# Mutating a minibinder against an ImmA/IrrE family metallo-endopeptidase

The target is an ImmA/IrrE family metallo-endopeptidase from Campylobacterales.

Target sequence: MKNYEKLKGFTVDASSLLKMLKKSGHNITIPIDVKQIIEILDIPVEFKPDFKKAKITGSISLKDGDLKIWINPLMNQTEERKRFTMAHELGHFMLQLAPTFKDKDYVDETITYNRDENWSLDEMMANRFAAELLMPEEYIKEEYNNIMSGNDKNNIVEKMAKIFKVSVQAMSFRLKGLGYEY

Starting binder sequence: MLSNREAMRLLAYYMSRGMWDEAARVLEENPREEILNFILYYPMPEIPDDPGAKRFLEAVDRVLRRLRR

A model of the two together, with the target as the first chain:
């Protein structure tokens, strides 16, 4: 029985997933190792180029109980972007696929508009999951306070983005959303 | 004036097309926590370095400060 099958019928957000992993004896530190989390869940991840999918950033599929994540290496050329895309696809599983466990695919394009507002909400929630997984609020609070108690408070967004191994844009929006000044 | 669903639909439409001034207007006319959170987590790759996108980000900052005070 694959570990992701144990989540069938549940909706598990990022903070709950991290708590579950800690209770299972896993050491959770920043930067969050999203690839290890996906491996712990027994979710296959493929990184092979597919030139028929050049505009696709990543995908996750559930078919006959089999879960598969694909990350487009041509669209994820930095470690920060690759980590965020993996967290985003995991978010689709945790929030949208696991609860019903019915066959469905999520195919994520970077530059397309969304004509279906339900798809827009699913994508927003997957991005929220990714942000919360990679930049957990408790660790954000700790690092923000650590830097703000020191003598060099300049470039706090860039410093925190480096510590969490996320893009400056992702960290900036995270800090804005959590109400931190910078 | 707009419901959360209507505002989010317009924002998704405008942001995906780079219509940043229109997106800013929707946000400023609907300055609510739900709409702001939708923007902060919208699946945008990288916001371009152009004047319209900059005005949009400034509108985000203005609404954020208003709501978090």
């Amino acid at each position: 029985m694959k570990n992701y099958e144990k989540l069938k019928g549940f909706t598990v957000d990022a903070s709950s997933l991290l708590k579950m992993l800690k209770k299972s004896g896993h050491n959770i530190t920043i930067p969050i190792d999203v690839k290890q989390i996906i491996e712990i869940l027994d979710i296959p991840v493929e990184f092979k180029p597919d030139f028929k999918k050049a505009k696709i950033t990543g995908s996750i599929s559930l078919k006959d109980g089999d879960l598969k994540i694909w990350i487009n290496p041509l669209m994820n050329q930095t470690e920060e972007r690759k980590r965020f895309t993996m967290a985003h696809e995991l978010g689709h599983f945790m929030l949208q696929l696991a609860p019903t466990f019915k066959d469905k695919d999520y195919v994520d394009e970077t530059i397309t508009y969304n004509r279906d507002e339900n798809w827009s909400l699913d994508e927003m929630m997957a991005n929220r999951f990714a942000a919360e997984l990679l930049m957990p609020e408790e660790y954000i609070k700790e690092e923000y306070n650590n830097i703000m108690s020191g003598n060099d408070k300049n470039n706090i967004v860039e410093k925190m983005a480096k510590i969490f191994k996320v893009s400056v844009q992702a960290m900036s929006f995270r800090l804005k959303g959590l109400g931190y000044e910078y | 004036m707009l419901s959360n669903r209507e505002a989010m639909r317009l924002l998704a439409y405008y942001m995906s097309r780079g219509m940043w001034d229109e997106a800013a207007r929707v946000l400023e006319e609907n300055p609510r926590e739900e709409i702001l959170n939708f923007i902060l987590y919208y699946p945008m790759p990288e916001i371009p370095d152009d004047p319209g996108a900059k005005r949009f980000l400034e509108a985000v900052d203005r609404v954020l400060r208003r709501l978090r005070r």

All structures and effects on binding described here are computed predictions, not laboratory measurements.

## Binder helices 1 and 3

The first round mutates binder Arg5 to His, with the starting design as the baseline. Arg5, in helix 1, rests against target Glu117 and forms a salt bridge with it. Predicted affinity is about unchanged, and Arg5 stays. The histidine only grazes Glu117, while binder Met8 gains contact with target Leu121. The salt bridge may contribute little, or the new contact may offset its loss.

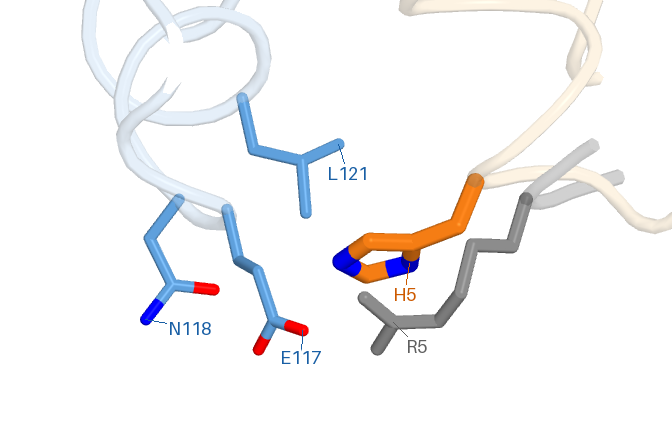
Arg5 to His beside target Glu117, Asn118 and Leu121, with the old side chain gray, the new one orange and target residues blue. Only one of the repeated predictions is pictured each time, with dashes for its possible hydrogen bonds; a bond that most other predictions lack is treated as absent in the text.

Next comes Tyr41 to Gln in helix 3. The tyrosine lies against target Met124, Arg128 and Ala131, with a backbone hydrogen bond to Asn127 and a hydrogen bond to Arg174. The mutation is predicted to destabilize the complex and is dropped. The variant cannot be placed reliably on the target. Glutamine can form hydrogen bonds, but probably cannot replace the ring's broad surface and reach.

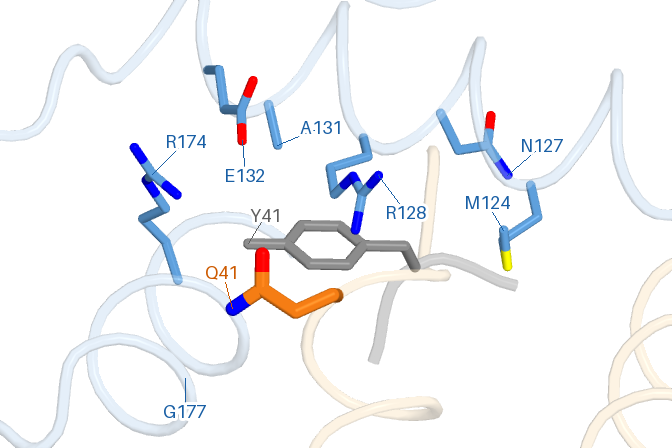
Tyr41 to Gln among target Met124, Asn127, Arg128, Ala131 and Arg174.

## Helix 4 and the loop before it

Binder Leu64 to Phe enlarges a helix 4 side chain that touches target Lys176. Affinity is expected to stay much the same, so the baseline holds. Phenylalanine reaches both Lys176 and target Gly179, and binder Val60 also meets Lys176. However, binder Tyr41 loses its contacts with target Met124 and Ala131 and its hydrogen bond to Arg174. Local gains and distant losses may cancel.

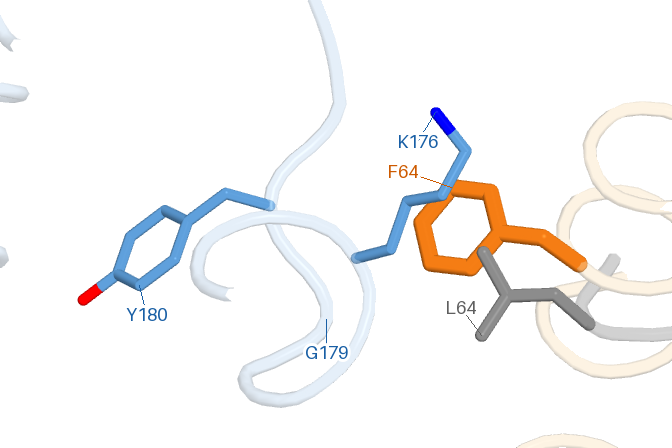
Leu64 to Phe near target Lys176, Gly179 and Tyr180.

In the preceding loop, binder Ile47 touches target Phe173 and makes a backbone hydrogen bond to Gln169. With Ile47 to Glu, predicted affinity decreases, and isoleucine is retained. No dependable binding arrangement emerges. A plausible cause is that a carboxylate pays to shed water beside an aromatic ring and gets little in return.

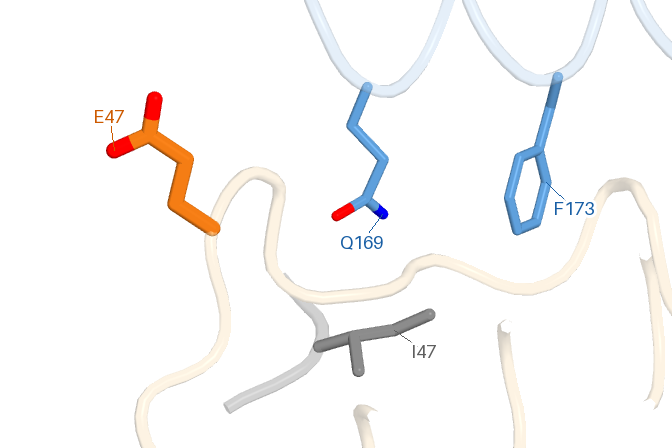
Ile47 to Glu, with the variant overlaid on the earlier design's pose, near target Gln169 and Phe173.

Arg68 to Ser shortens a helix 4 residue that hydrogen bonds to the backbone of target Gly177. This is expected to reduce affinity, so it is not kept. The variant's position on the target is uncertain, but serine is probably too short to span the gap that arginine bridges.

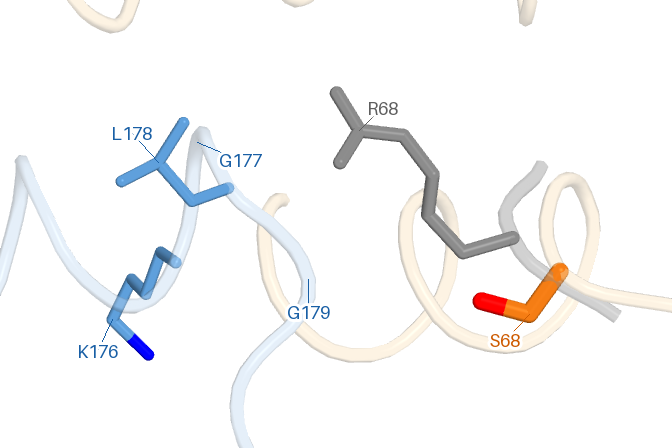
Arg68 to Ser beside target Lys176, Gly177, Leu178 and Gly179.

The next round mutates Leu64 to Val, again at the binder position facing target Lys176. Predicted affinity increases, and this variant becomes the baseline. Valine touches the same lysine, so the contacts do not explain the gain. Since phenylalanine makes little difference here, a compact side chain may simply fit more comfortably.

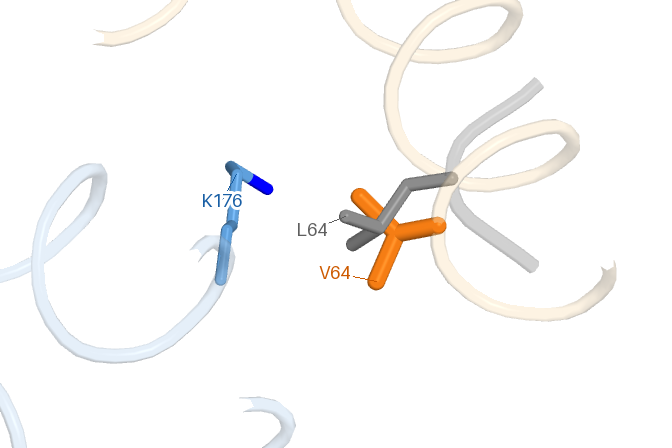
Leu64 to Val next to target Lys176.

## Helix 1 and the end of helix 3

Ala12 to Leu adds bulk at a helix 1 position with no consistent target contact. The complex is predicted to be about as stable as before, and alanine stays. Leucine just brushes target Tyr113. Elsewhere, binder Tyr41, Met44 and Val64 lose touch with target Met124, Phe173 and Lys176, respectively. Why those losses cost so little is unclear.

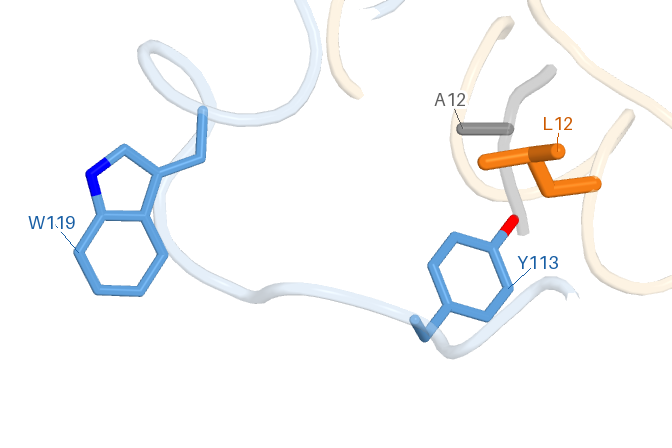
Ala12 to Leu near target Tyr113 and Trp119.

Binder Glu46, in the loop after helix 3, makes only glancing contact with target Gln169. Glu46 to Asp is predicted to stabilize the complex and joins Val64 in the baseline. Aspartate touches Gln169 just as lightly, so no new contact accounts for the result. The shorter side chain, with the same charge, might favor a suitable loop shape.

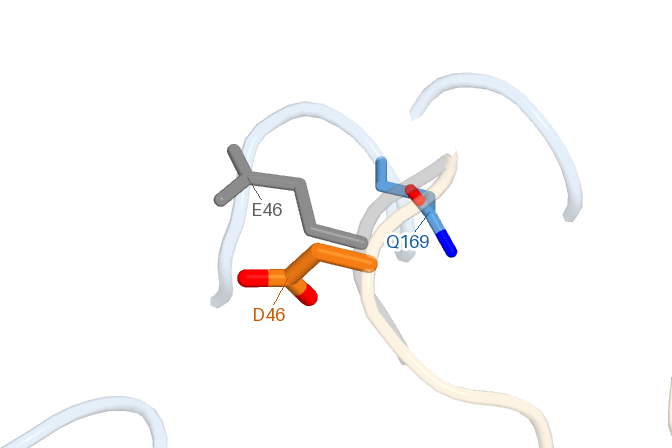
Glu46 to Asp beside target Gln169.

Pro43 to Ile changes a residue near the end of helix 3 that sits against target Glu123 and Asn127. Predicted affinity increases greatly, and the mutation is carried forward. Ile43 has different partners, touching target Phe173 and making a backbone hydrogen bond to Gln169. Target Asn127 gains packing from binder Tyr41 and a backbone hydrogen bond from binder Tyr42, while binder Met44 reaches target Phe84. In exchange, binder Ile47 lets go of Gln169, and binder Arg5 no longer lies against target Glu117. Proline restricts the backbone and has no amide hydrogen, so replacing it probably lets the whole segment settle into a closer fit.

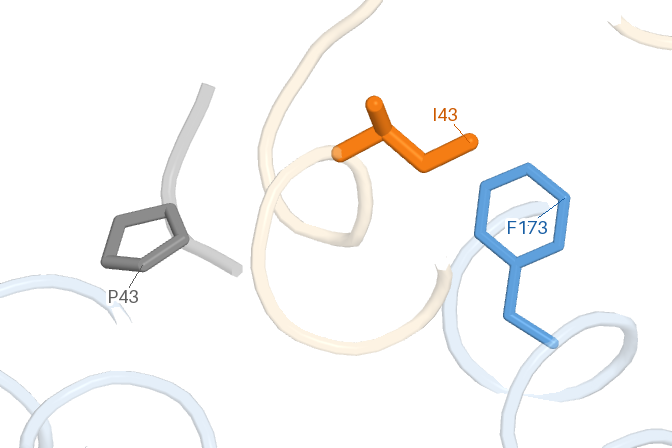
Pro43 to Ile near target Phe173, with the old binder overlaid on the new pose.

In helix 1, binder Asn4 has no lasting contact with the target. Asn4 to Asp is expected to reduce affinity sharply and is discarded. Aspartate has no steady partner either. Binder Tyr42 gains contact with target Trp119, and binder Ile47 with target Gln169 and Phe173, while binder Pro45 and Arg68 part from target Asn127 and Gly179, respectively. The effect appears indirect, perhaps electrostatic, and the contacts give no clear cause.

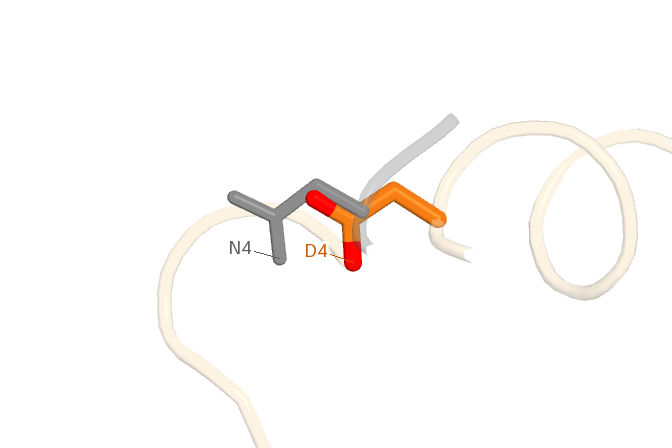
Asn4 to Asp, with no target residue close enough to be drawn.

## Helix 3, its adjoining loop and helix 4

Phe38 to Arg alters a helix 3 residue nestled against target Leu121 and Met124. The mutation is predicted to destabilize the complex severely, so Phe38 remains. There is no trustworthy placement for this variant. The nonpolar target side chains likely suit an aromatic ring much better than a charged group.

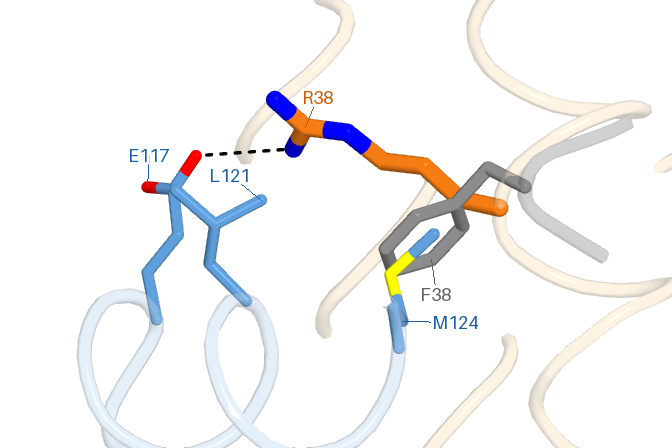
Phe38 to Arg beside target Glu117, Leu121 and Met124.

Binder Met44 now sits among target Phe84, Ala131, Ala170, Phe173 and Arg174, with a backbone hydrogen bond to Gln169. Mutating Met44 to Ile brings a large decrease in predicted affinity, and the baseline stands. Isoleucine keeps the phenylalanines but loses the other partners, making a backbone hydrogen bond to target Asn127 instead. Binder Ile43 also loses its bond to Gln169, although helix 4 gains some contact. Methionine's long, flexible chain seems to fill a recess that a branched one cannot.

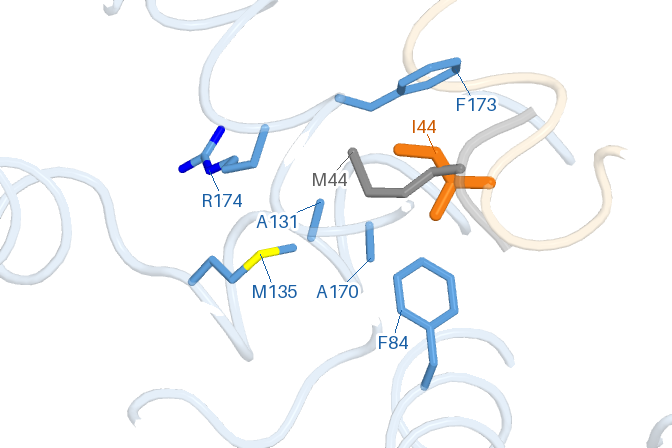
Met44 to Ile among target Phe84, Ala131, Ala170, Phe173 and Arg174.

Arg68 to Leu revisits helix 4, where the arginine now hydrogen bonds to the backbone of target Lys176 and touches Gly179. Predicted affinity decreases steeply, and the mutation is set aside. Leucine still meets Gly179, but the hydrogen bond is gone. Together with the serine round, this suggests that the position needs both length and a hydrogen bond donor.

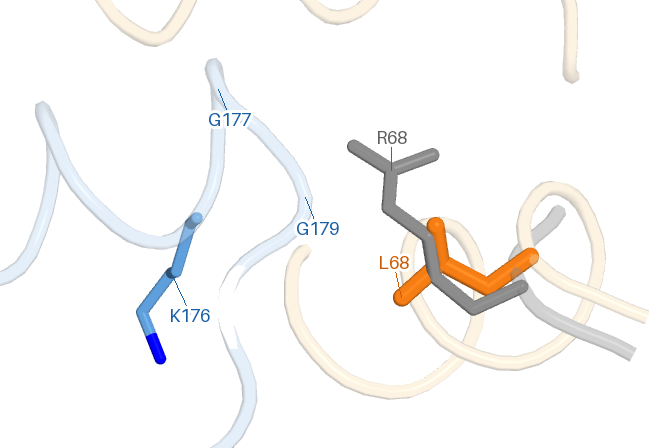
Arg68 to Leu near target Lys176, Gly177 and Gly179.

In the loop, binder Pro45 contacts target Phe84 and Asn127 and makes a backbone hydrogen bond to Arg81. Pro45 to Trp is expected to reduce affinity greatly, so proline stays. Tryptophan lies against target Glu80, Arg81 and Ser167, and the binder shifts. Helix 1 picks up new contacts, but binder Leu40 leaves target Lys176 and binder Tyr41 leaves target Met124. The bulky ring probably cannot fit without displacing its neighbors.

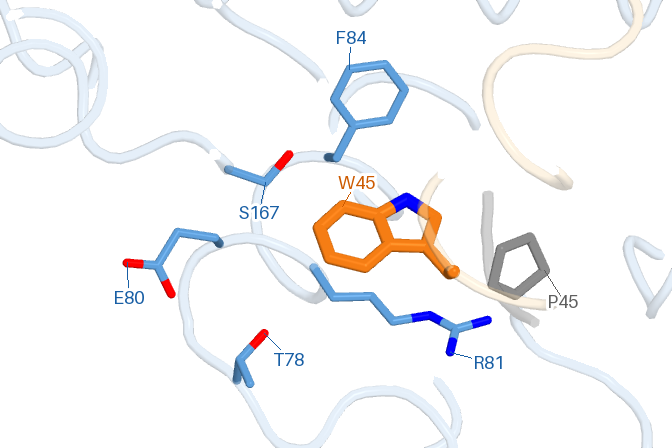
Pro45 to Trp near target Glu80, Arg81, Phe84 and Ser167, with the old binder overlaid on the new pose.

## The binder's Tyr41 and the flank of helix 1

Tyr41 to Thr replaces the ring that now lies against target Met124, Asn127, Arg128 and Ala131, at a residue still hydrogen bonded to Asn127 and Arg174. It is predicted to destabilize the complex strongly and is not adopted. The binding geometry is left uncertain. Threonine has a hydroxyl too, but likely holds it too close to the backbone to reach target Arg174, and it covers much less surface.

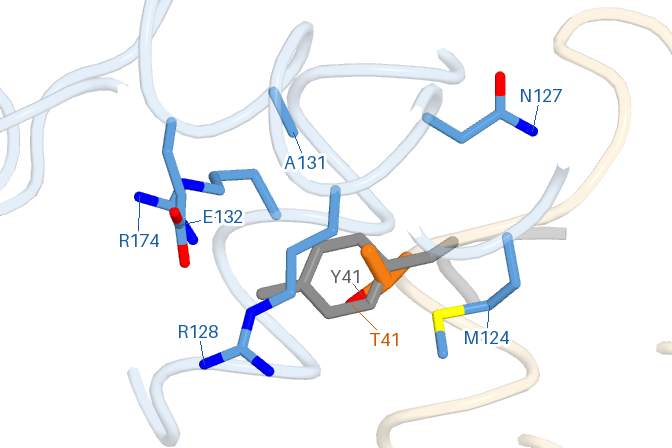
Tyr41 to Thr, with the variant overlaid on the earlier design's pose, among target Met124, Asn127, Arg128 and Arg174.

Binder Ala12 lightly touches target Ser120 in the current baseline. Ala12 to His leaves predicted affinity essentially level, and alanine is again kept. Histidine contacts target Trp119 and Ser120, and binder Val64 regains target Lys176, while binder Tyr42 loses its backbone hydrogen bond to target Asn127. As with leucine, this peripheral position appears to accept a larger residue without profiting from it.

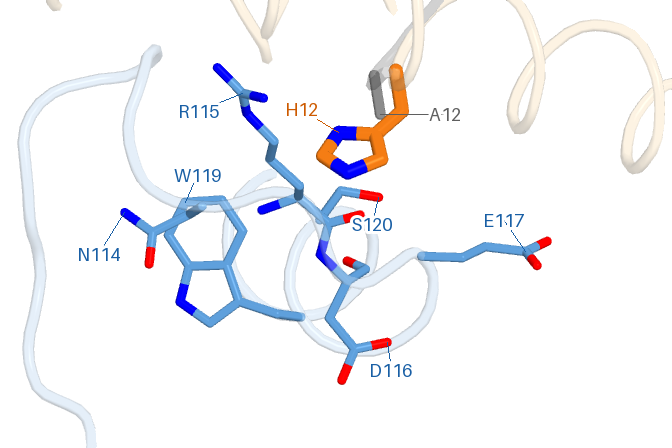
Ala12 to His near target Glu117, Trp119 and Ser120.

The neighboring binder residue, Tyr13, has no regular partner on the target. With Tyr13 to Glu, predicted affinity decreases markedly, and the baseline is unchanged. Glutamate touches target Tyr113 and binder Arg68 bonds to the backbone of target Gly177, but binder Arg9 loses its packing against target Glu117. These changes do not readily explain so large an effect. The ring may support the binder's fold, or the added charge may repel acidic target residues nearby.

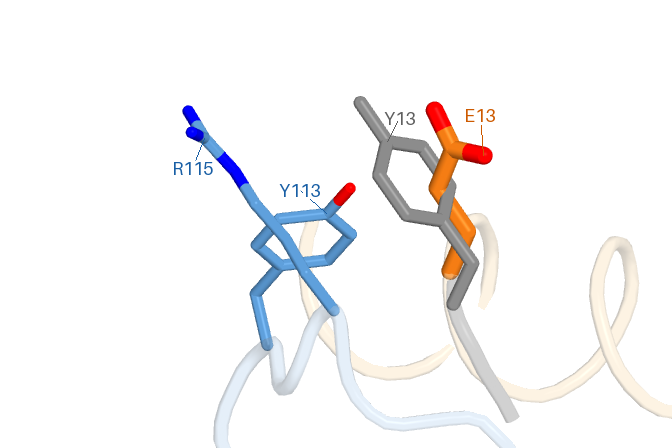
Tyr13 to Glu beside target Tyr113 and Arg115.

Tyr41 to Glu puts an acid where the binder's tyrosine meets target Met124, Asn127, Arg128, Ala131 and Arg174. This is expected to reduce affinity substantially, and tyrosine is retained. No reliable arrangement of the complex is found. Although the target arginines could in principle pair with glutamate, the results with Gln, Thr and Glu all suggest that polar groups cannot stand in for the aromatic ring.

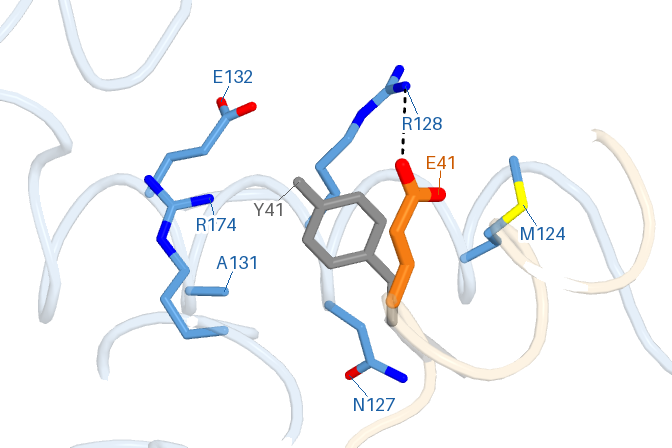
Tyr41 to Glu among target Met124, Arg128, Glu132 and Arg174.

## The interface as a whole

The best design combines Leu64 to Val, Glu46 to Asp and Pro43 to Ile. Its predicted affinity is far higher than that of the starting binder, and its interface is modelled with confidence.

Final binder sequence: MLSNREAMRLLAYYMSRGMWDEAARVLEENPREEILNFILYYIMPDIPDDPGAKRFLEAVDRVVRRLRR

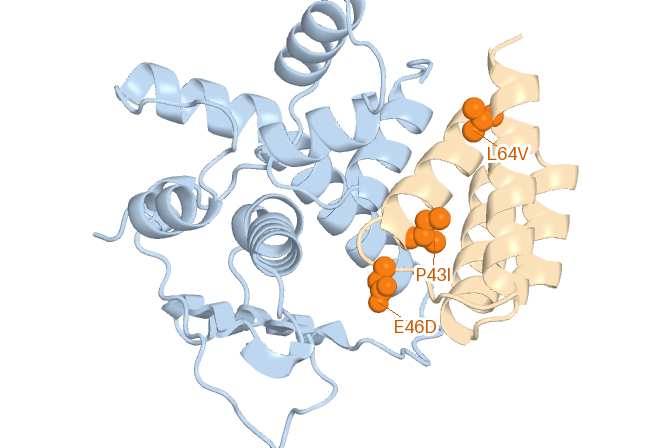
The whole final complex, with the target pale blue, the binder pale orange and the side chains that differ from the start as orange spheres.

The predictions favor a largely hydrophobic center on binder helix 3. Aromatic Phe38 covers target Leu121 and Met124, while Tyr41 lies along the same target helix and hydrogen bonds to target Arg174. Binder Leu40 and Ile43, with Leu57 from helix 4, gather around target Phe173. Flexible Met44 reaches in between target Phe84 and Phe173, followed by a compact Pro45.

Around this center, the predictions favor Asp over Glu at binder position 46, a small nonpolar Val at 64, and a long hydrogen bond donor, Arg, at 68. Binder Arg5 and Arg9 form salt bridges with target Glu117, as binder Asp61 does with target Lys176. Of these, only Arg5 is mutated here, and histidine is tolerated in the starting design. Binder position 12 also tolerates change.

The predictions disfavor proline at binder position 43, small or polar replacements for the ring at 41, branched isoleucine at 44, bulky tryptophan at 45, and serine or leucine at 68. They also argue against a positive charge at 38 and a negative one at 4, 13 or 47, even where the original residue has no steady contact with the target.